Client: Which surface of this Novosphingobium phage tail protein does my nanobody cover?

Target: MAFAGASGKAIYVSQNSPLPVTSNACPAIPLSGTTSANLIAGPYTPIIGRSAILTLSGDWSGMVQLSRSTDGGGTRQPITLGGAPWALFSTNCCESVWDESDAAARLYLEITLTSGTLTYRLSQ

Starting nanobody: QVQLVESGGGLVQAGGSLRLSCAASGSVPSNARRGWYRQAPGKQRELVAAITSFGIILYADSVKGRFTLSRDNAKNTVYLQMNSLKPEDTAVYYCNVLDLGDYWGQGTQVTVSS

Computed backbone of the complex, before any changes:
């Protein structure tokens, strides 16, 4: 499809002249580590619109809970789905755990261990 | 600054019960993670029980079914009910607030005689 002739040049949005679309040039730095002690790992700064993947590995007992803050970590809230606990793990996993929409949000892993050594990675 | 005071320890025969208390002074959020640790002579401090920010309670395998952790937010106090005590439970018991760094009480001695 084209616009009018000499007085109005046609400008197509097409495969040869697409709308500018850029991916985020800086991937989020993963939140990762290994611990045998209780730990609040974070902050993690999520990329908006992408799923965050949590990988837990190792020989451990305890609980890992994803939590969220919008005030720089002063208050953190456990993540829920429909009012029930969500992203709360007592075993190893590799799961999509959260899609963030708020640029002020920071994510944390609240790690409580009864025994063992946990290796964790939160990434996008 | 937070201070933690443990109480309720003592000498008890095997099979007996004790109830430990950990009162906190200062600002401790109601969803703060609270834990009980113990340390026997010559051993490293080990986690016995903890309550998560959701209020889920985790126990070490060695105490599951015998110990019960509870929290009274109005009194800013956590309790550890210890039943069916064994000599291997002999230790100094400490409480802490996991979310506020290394705030520890002075400990309360529990001694279980055979």
């Amino acid at each position: 499809m084209a616009f009018a002739g000499a007085s109005g040049k046609a400008i197509y949005v097409s495969q040869n002249s697409p709308l500018p679309v850029t991916s985020n040039a800086c991937p989020a730095i993963p939140l990762s580590g290994t611990t045998s002690a209780n730990l609040i790992a974070g902050p993690y700064t999520p990329i908006i619109g992408r799923s965050a993947i949590l990988t837990l590995s190792g020989d451990w007992s305890g609980m890992v809970q994803l939590s969220r803050s919008t005030d720089g970590g002063g208050t953190r809230q456990p993540i829920t789905l429909g009012g029930a606990p969500w992203a709360l793990f007592s075993t190893n996993c590799c799961e999509s755990v959260w899609d963030e929409s708020d640029a002020a949000a920071r994510l944390y892993l609240e790690i409580t261990l009864t025994s063992g050594t946990l290796t964790y990675r939160l990434s996008q | 600054q937070v201070q933690l005071v443990e109480s309720g320890g003592g000498l008890v025969q095997a099979g007996g019960s004790l109830r430990l208390s950990c009162a906190a002074s200062g600002s401790v959020p109601s969803n703060a993670r609270r834990g009980w640790y113990r340390q026997a002579p010559g051993k490293q401090r080990e986690l016995v029980a903890a309550i998560t920010s959701f209020g889920i309670i985790l126990y070490a395998d060695s105490v599951k079914g015998r110990f019960t952790l509870s929290r009274d937010n109005a009194k800013n106090t956590v309790y550890l009910q210890m039943n069916s005590l064994k000599p291997e439970d002999t230790a100094v018991y400490y409480c802490n607030v996991l979310d506020l760094g290394d705030y520890w009480g002075q400990g309360t001695q529990v001694t279980v005689s055979s």

Consultant: A patch of strands and neighboring loops. Numbering runs sequentially along each chain, without an antibody scheme. In CDR1, R33 lies against target I40 and hydrogen-bonds to target T112 and the backbone of I111. CDR2 covers target G62, M63, Q65, P78 and L88, among others, while CDR3 meets target N38 and I40. All structures and binding effects here are computed and would need confirming by experiment.

Client: How would you classify F54Y, L58E, Y59F and D99Y together: enhancing, neutral or detrimental?

Consultant: Detrimental, by prediction. Binder F54 starts against target Q65, P78, T80 and P85, and binder L58 against G62, M63 and T112. Adding a hydroxyl and a charge may disturb those contacts, but the variant has no reliable docked structure, and no single change can be blamed.

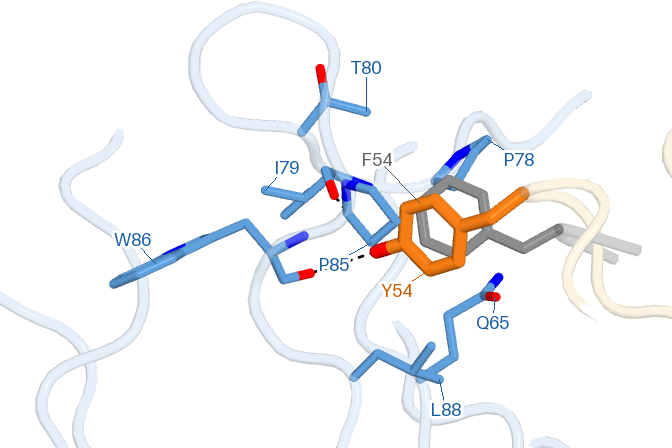
F54Y near target Q65, P78, T80 and P85, with the old side chain gray, the new one orange and target residues blue. These views use one predicted model apiece and draw its polar contacts as dashes; the text counts only contacts that most of the models share.

Client: Would D99F alone strengthen the grip?

Consultant: No, the predicted grip weakens. In CDR3, D99 rests on target I40, close to the like-charged target E110. Removing that charge sounds helpful, yet no dependable binding arrangement emerges, so contacts cannot explain the loss.

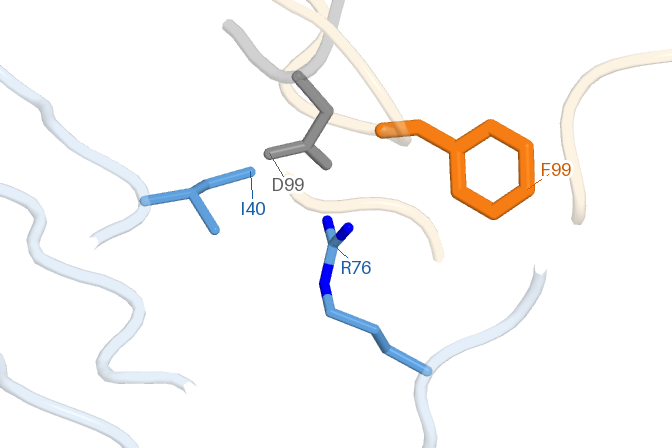
D99F with target I40 and R76.

Client: Should I prioritize D99G?

Consultant: No, computed binding falls, and the binder's placement is again uncertain. Glycine removes the side chain that meets target I40. Since a large replacement and a tiny one both lose, aspartate may help support this starting arrangement.

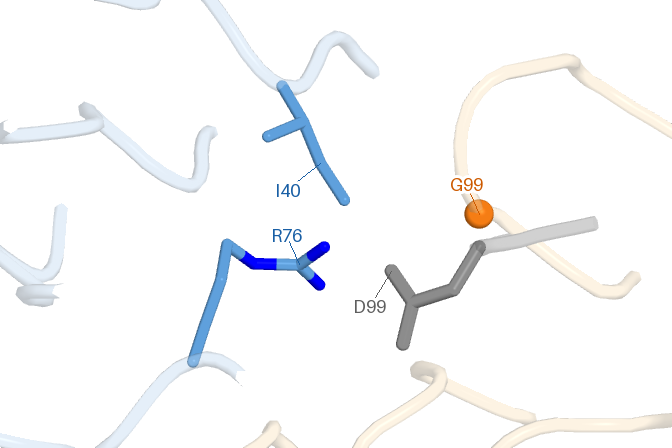
D99G with target I40 and R76.

Client: Should I expect S30G, R33I and G101N to boost binding?

Consultant: Yes, a large boost is predicted, and this becomes the baseline. Binder I33 gives up the arginine's hydrogen bonds and only grazes target N38, I40, I111 and T112. The binder shifts: its N31 backbone bonds to target R76 and its L98 reaches target L39, while its F54 leaves target T80 and P85. Positions 30 and 101 make no steady contact. A compact nonpolar residue at 33 may let the binder settle better, though the three changes share the credit.

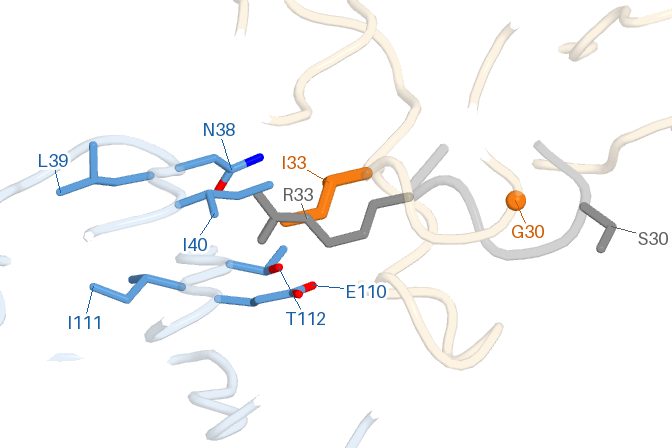
R33I and S30G, with target N38, I40, I111 and T112.

Client: What would you expect from I33A, F54Y, L58I and L100F?

Consultant: Much weaker binding, probably. All four positions touch the target in the baseline, including binder F54 at target Q65 and P78 and binder L100 at target G73. The variant cannot be placed with confidence, so the cause stays unresolved.

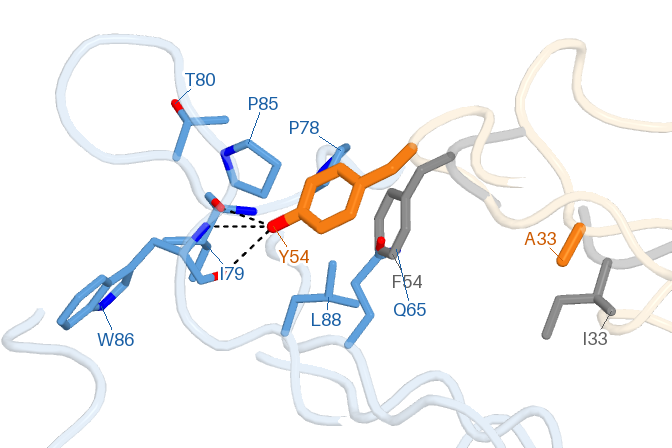
F54Y and I33A, with target Q65, P78, T80 and P85.

Client: Is A32N enhancing, neutral or detrimental?

Consultant: Enhancing in the prediction, so it joins the baseline. This CDR1 position only brushes target R76 before and after, but binder F54 now lies against that arginine. The benefit may be indirect, through how the loops sit.

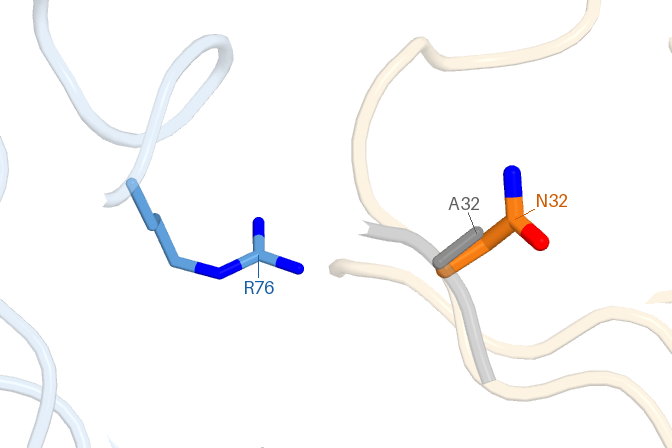
A32N beside target R76.

Client: Would L98F tighten the binder's hold?

Consultant: No, the modelled hold loosens. Both side chains at this CDR3 position meet target N38, L39 and I40. Binder D99 gains a salt bridge to target R76, but binder N31 loses its backbone bond to R76 and binder I33 leaves target I40. The ring seems to unsettle the rest of the interface.

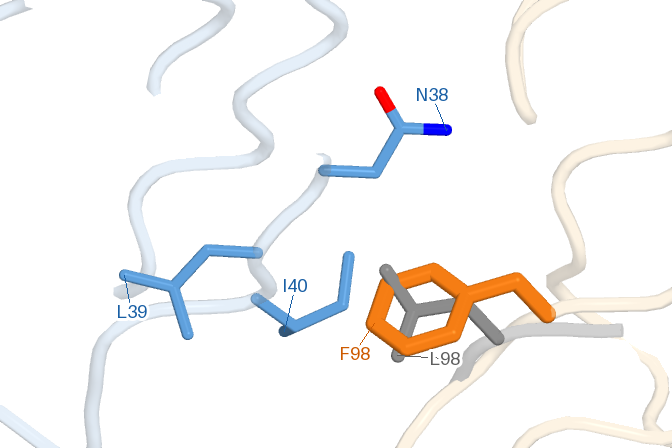
L98F against target N38, L39 and I40.

Client: Should I give priority to N32S, F54Y and D99L?

Consultant: No, predicted binding falls sharply. Binder F54 spans target Q65, S67, R76, Q77, P78 and E110, whereas tyrosine keeps only Q65 and P78. Binder S32 loses the light touch on target R76, and position 99 still just skims target I40. The shrunken ring contact is a plausible cause, though not an isolated one.

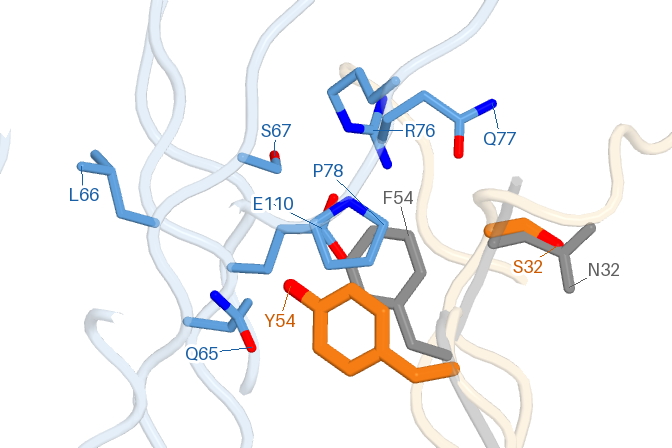
F54Y and N32S, with target Q65, S67, R76, Q77, P78 and E110.

Client: Is a boost likely from F54Y, L98G and D99L?

Consultant: No, expect a steep decline, with no trustworthy model of the complex. Glycine removes the binder leucine that covers target N38, L39 and I40. Tyrosine at 54 again appears in a losing variant, but always alongside other changes.

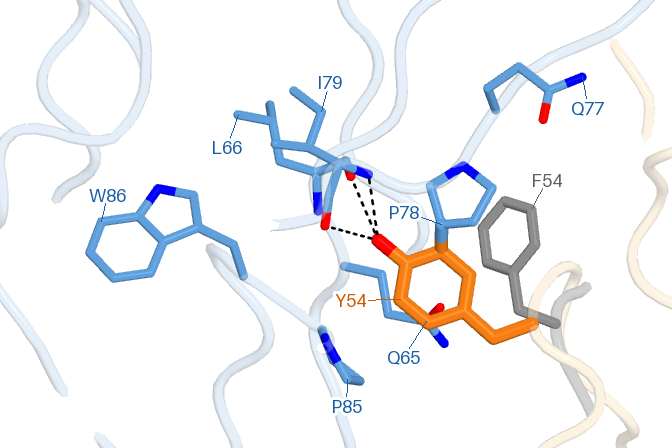
F54Y near target Q65, Q77 and P78.

Client: What should happen with F54V, I56V and L98I?

Consultant: Expect weaker binding. Binder V54 reaches only target Q65 and P78, binder V56 keeps target M63 but loses L88, and binder I98 keeps target N38 and L39 but loses I40. These shorter or differently branched side chains cover less surface, which probably outweighs a new salt bridge from binder D99 to target R76.

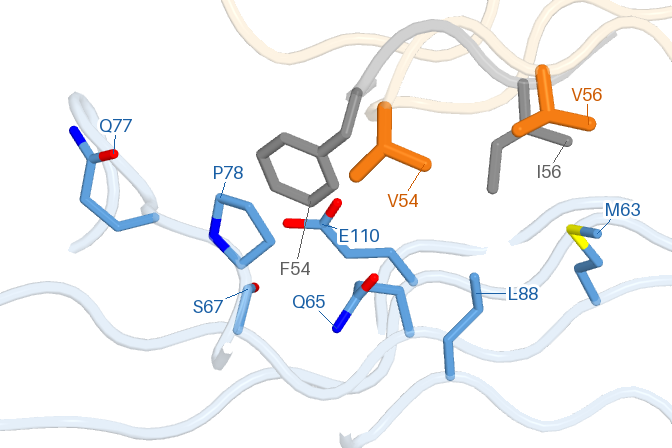
F54V and I56V, with target M63, Q65, P78 and L88.

Client: How would you classify F54W, D99L and L100F?

Consultant: Detrimental, as computed. Binder W54 hydrogen-bonds to target Q65 and reaches L88, but lets go of S67, R76 and Q77. Binder F100 trades target G73 for I40 while keeping Y108, and L99 stays marginal. Tryptophan may fit the site less well than phenylalanine, though the effects cannot be separated.

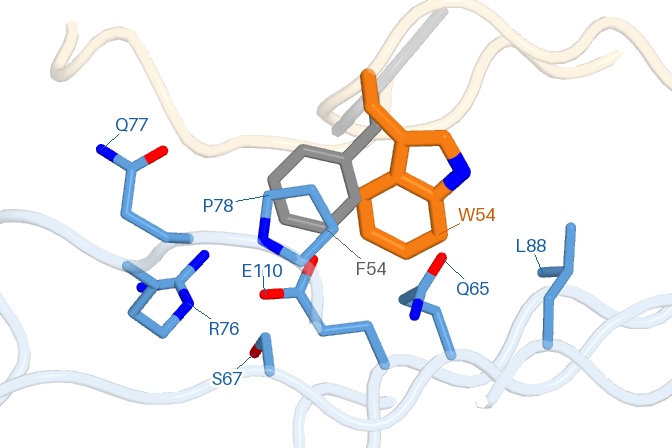
F54W among target Q65, S67, R76, P78 and L88.

Client: Would T52S strengthen the grip?

Consultant: No, it is predicted to weaken it. In CDR2, T52 sits against target T112, while serine merely grazes target M63. Threonine's methyl group probably supplies a useful bit of packing.

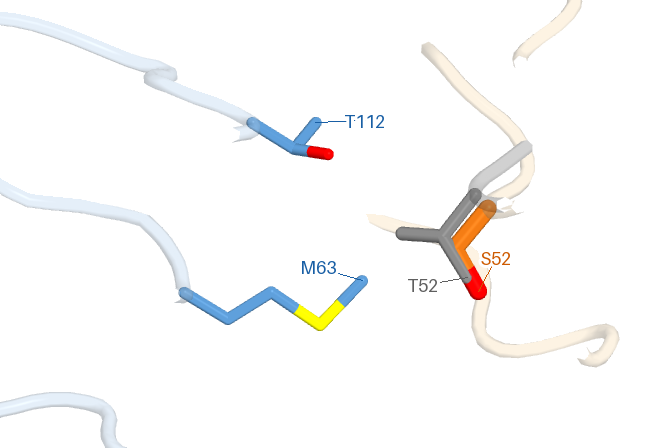
T52S near target M63 and T112.

Client: Should L58E be a priority?

Consultant: No, computed binding drops heavily. Binder L58 covers target G62, M63, T112 and T114, and glutamate keeps all but T114. The likely cost is partly burying a charge on an uncharged patch, where nothing compensates for the water it loses.

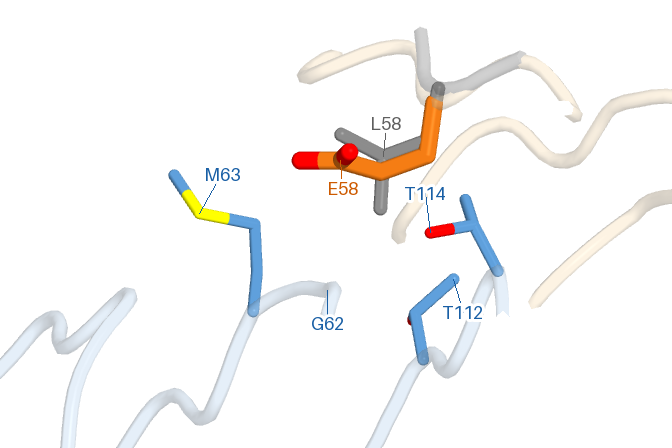
L58E against target G62, M63, T112 and T114.

Client: Should I expect a boost from G30S, I33Q and D99T?

Consultant: No, expect a large decline. Binder Q33 swaps the contact with target I40 for a hydrogen bond to target T112, while S30 and T99 touch little or nothing. Binder N31 loses its backbone bond to target R76, and binder F54 returns to target T80 and P85. This resembles the starting arrangement, suggesting that a long polar residue at 33, serine at 30, or both, favor that poorer fit.

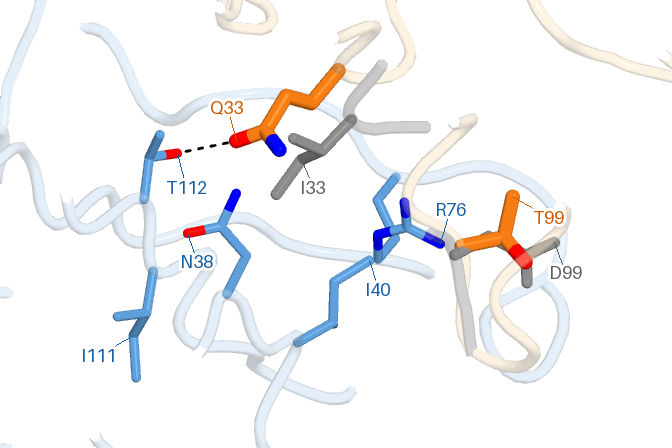
I33Q and D99T, with target I40, R76 and T112.

Client: What would you expect from V28I, G55D, L100F and D102S?

Consultant: Stronger binding, probably, and all four enter the baseline. Binder L100 touches target G73 and Y108; phenylalanine keeps both and adds I40 and R76. Binder D99 also forms a salt bridge with target R76. The other changed positions make no steady contact, so the broader ring is the likeliest contributor, although earlier combinations containing it lose.

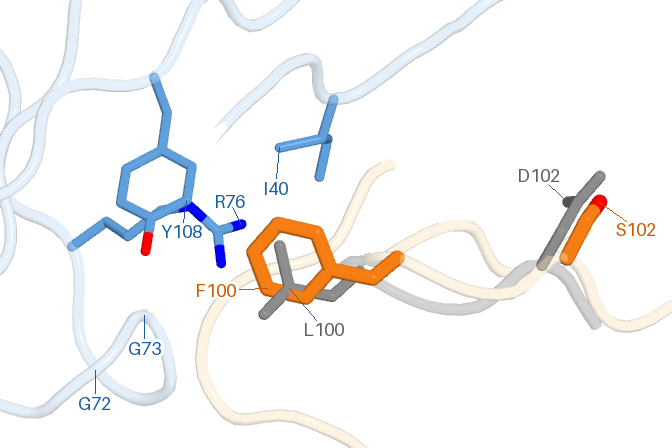
L100F and D102S, with target I40, G73, R76 and Y108.

Client: Is F100I enhancing, neutral or detrimental?

Consultant: Detrimental, the prediction says. Isoleucine retains target Y108 but loses I40, G73 and R76. This single change suggests that the site rewards the reach and flat face of a ring beyond hydrophobicity alone.

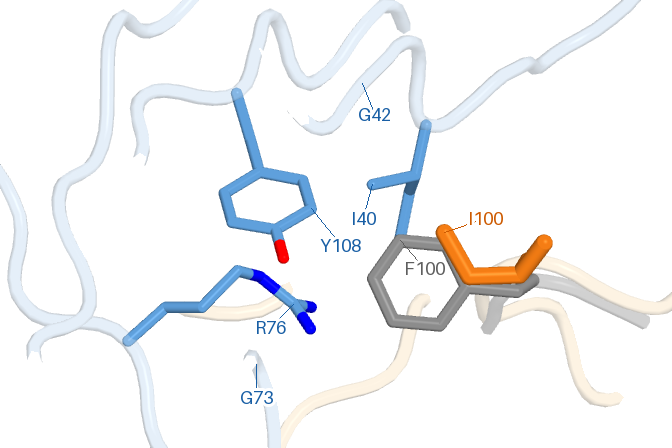
F100I among target I40, G73, R76 and Y108.

Client: Would N32D, Y59F and D99T improve the grip?

Consultant: No, modelled binding stays roughly where it is, and so does the baseline. Binder positions 32 and 59 still only brush target R76 and T114, respectively. T99 gives up the salt bridge to target R76, while binder S53 gains a hydrogen bond to that arginine, perhaps compensating.

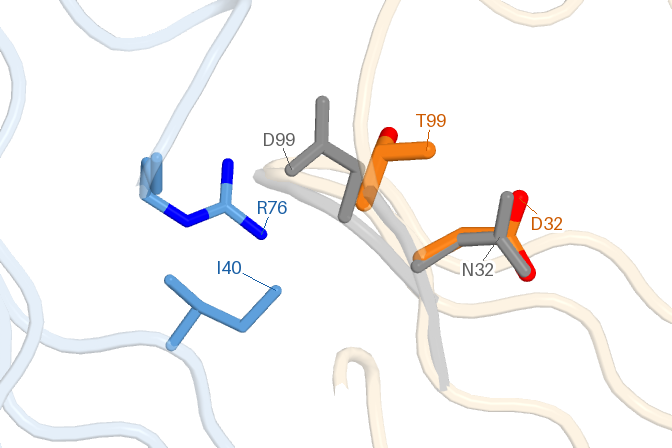
D99T and N32D, with target I40 and R76.

Client: Should I prioritize D99L alone?

Consultant: No particular reason to, as predicted binding is about unchanged. Leucine lightly touches target I40 and R76, and binder S53 again bonds to R76. The salt bridge therefore looks dispensable here. Position 99 seems more tolerant than in the starting design, and this change alone probably does not explain the earlier losses that include it.

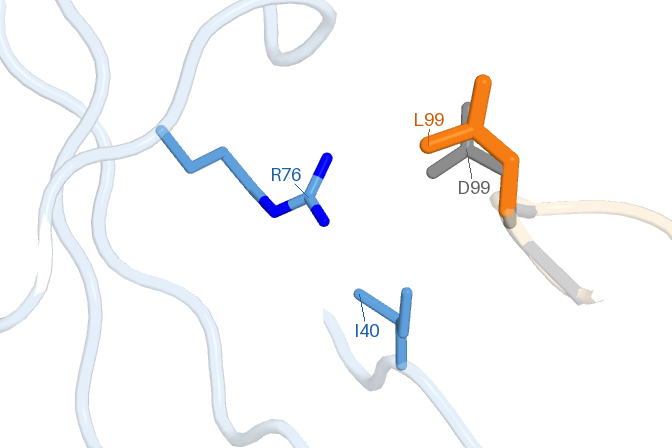
D99L with target I40 and R76.

Client: Should I expect L98Y to boost binding?

Consultant: No, a decline is predicted. Tyrosine keeps target N38 and L39 and adds I40, including a hydrogen bond to its backbone. However, binder N31 loses its backbone bond to target R76, binder L58 leaves target T114, and binder F100 leaves target G73. As with phenylalanine, a ring here seems to cost contacts elsewhere.

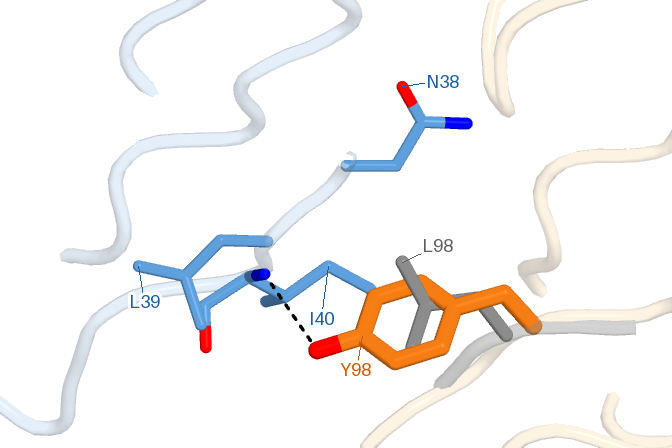
L98Y against target N38, L39 and I40.

Client: Which design comes out best overall?

Consultant: The one carrying V28I, S30G, A32N, R33I, G55D, L100F, G101N and D102S. It is predicted to bind far better than the start, with a confidently modelled interface.

Final nanobody: QVQLVESGGGLVQAGGSLRLSCAASGSIPGNNIRGWYRQAPGKQRELVAAITSFDIILYADSVKGRFTLSRDNAKNTVYLQMNSLKPEDTAVYYCNVLDFNSYWGQGTQVTVSS

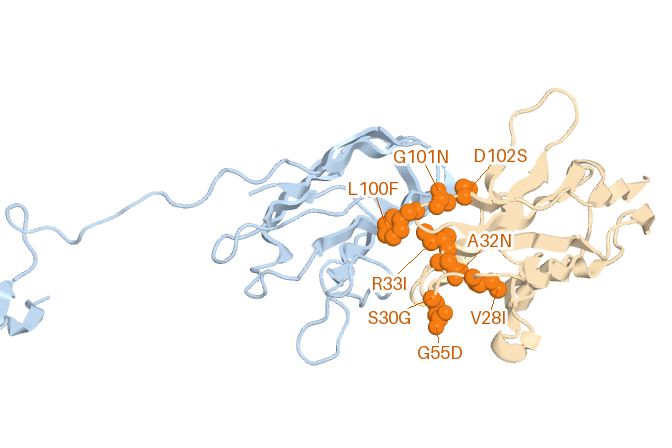
The final complex, with the target pale blue, the binder pale orange and side chains that differ from the start as orange spheres.

Client: So what does this target want from a binder?

Consultant: The predictions favor phenylalanine at binder positions 54 and 100, both touching target R76. F54 also spans target Q65, S67, Q77, P78 and E110, while F100 covers target I40, G73 and Y108. They favor nonpolar packing around those rings: binder L58 on target G62, M63, T112 and T114, binder L98 on target N38 and L39, and binder I56 on target L88. Binder T52 keeps its methyl for target T112, and I33 meets target I40, though its benefit is seen only in combination.

Asparagine at binder position 32 is preferred to alanine. The best design also keeps hydrogen bonds from binder N31, Y37 and S53 to target R76, N38 and E110, respectively, while position 99 tolerates losing its charge.

The predictions argue against a negative charge at binder position 58, rings at 98, serine at 52 and isoleucine at 100. Less certainly, they disfavor replacing F54 or putting long polar side chains at 33. An added hydrogen bond or salt bridge seems to be a poor trade when it disturbs the surrounding fit.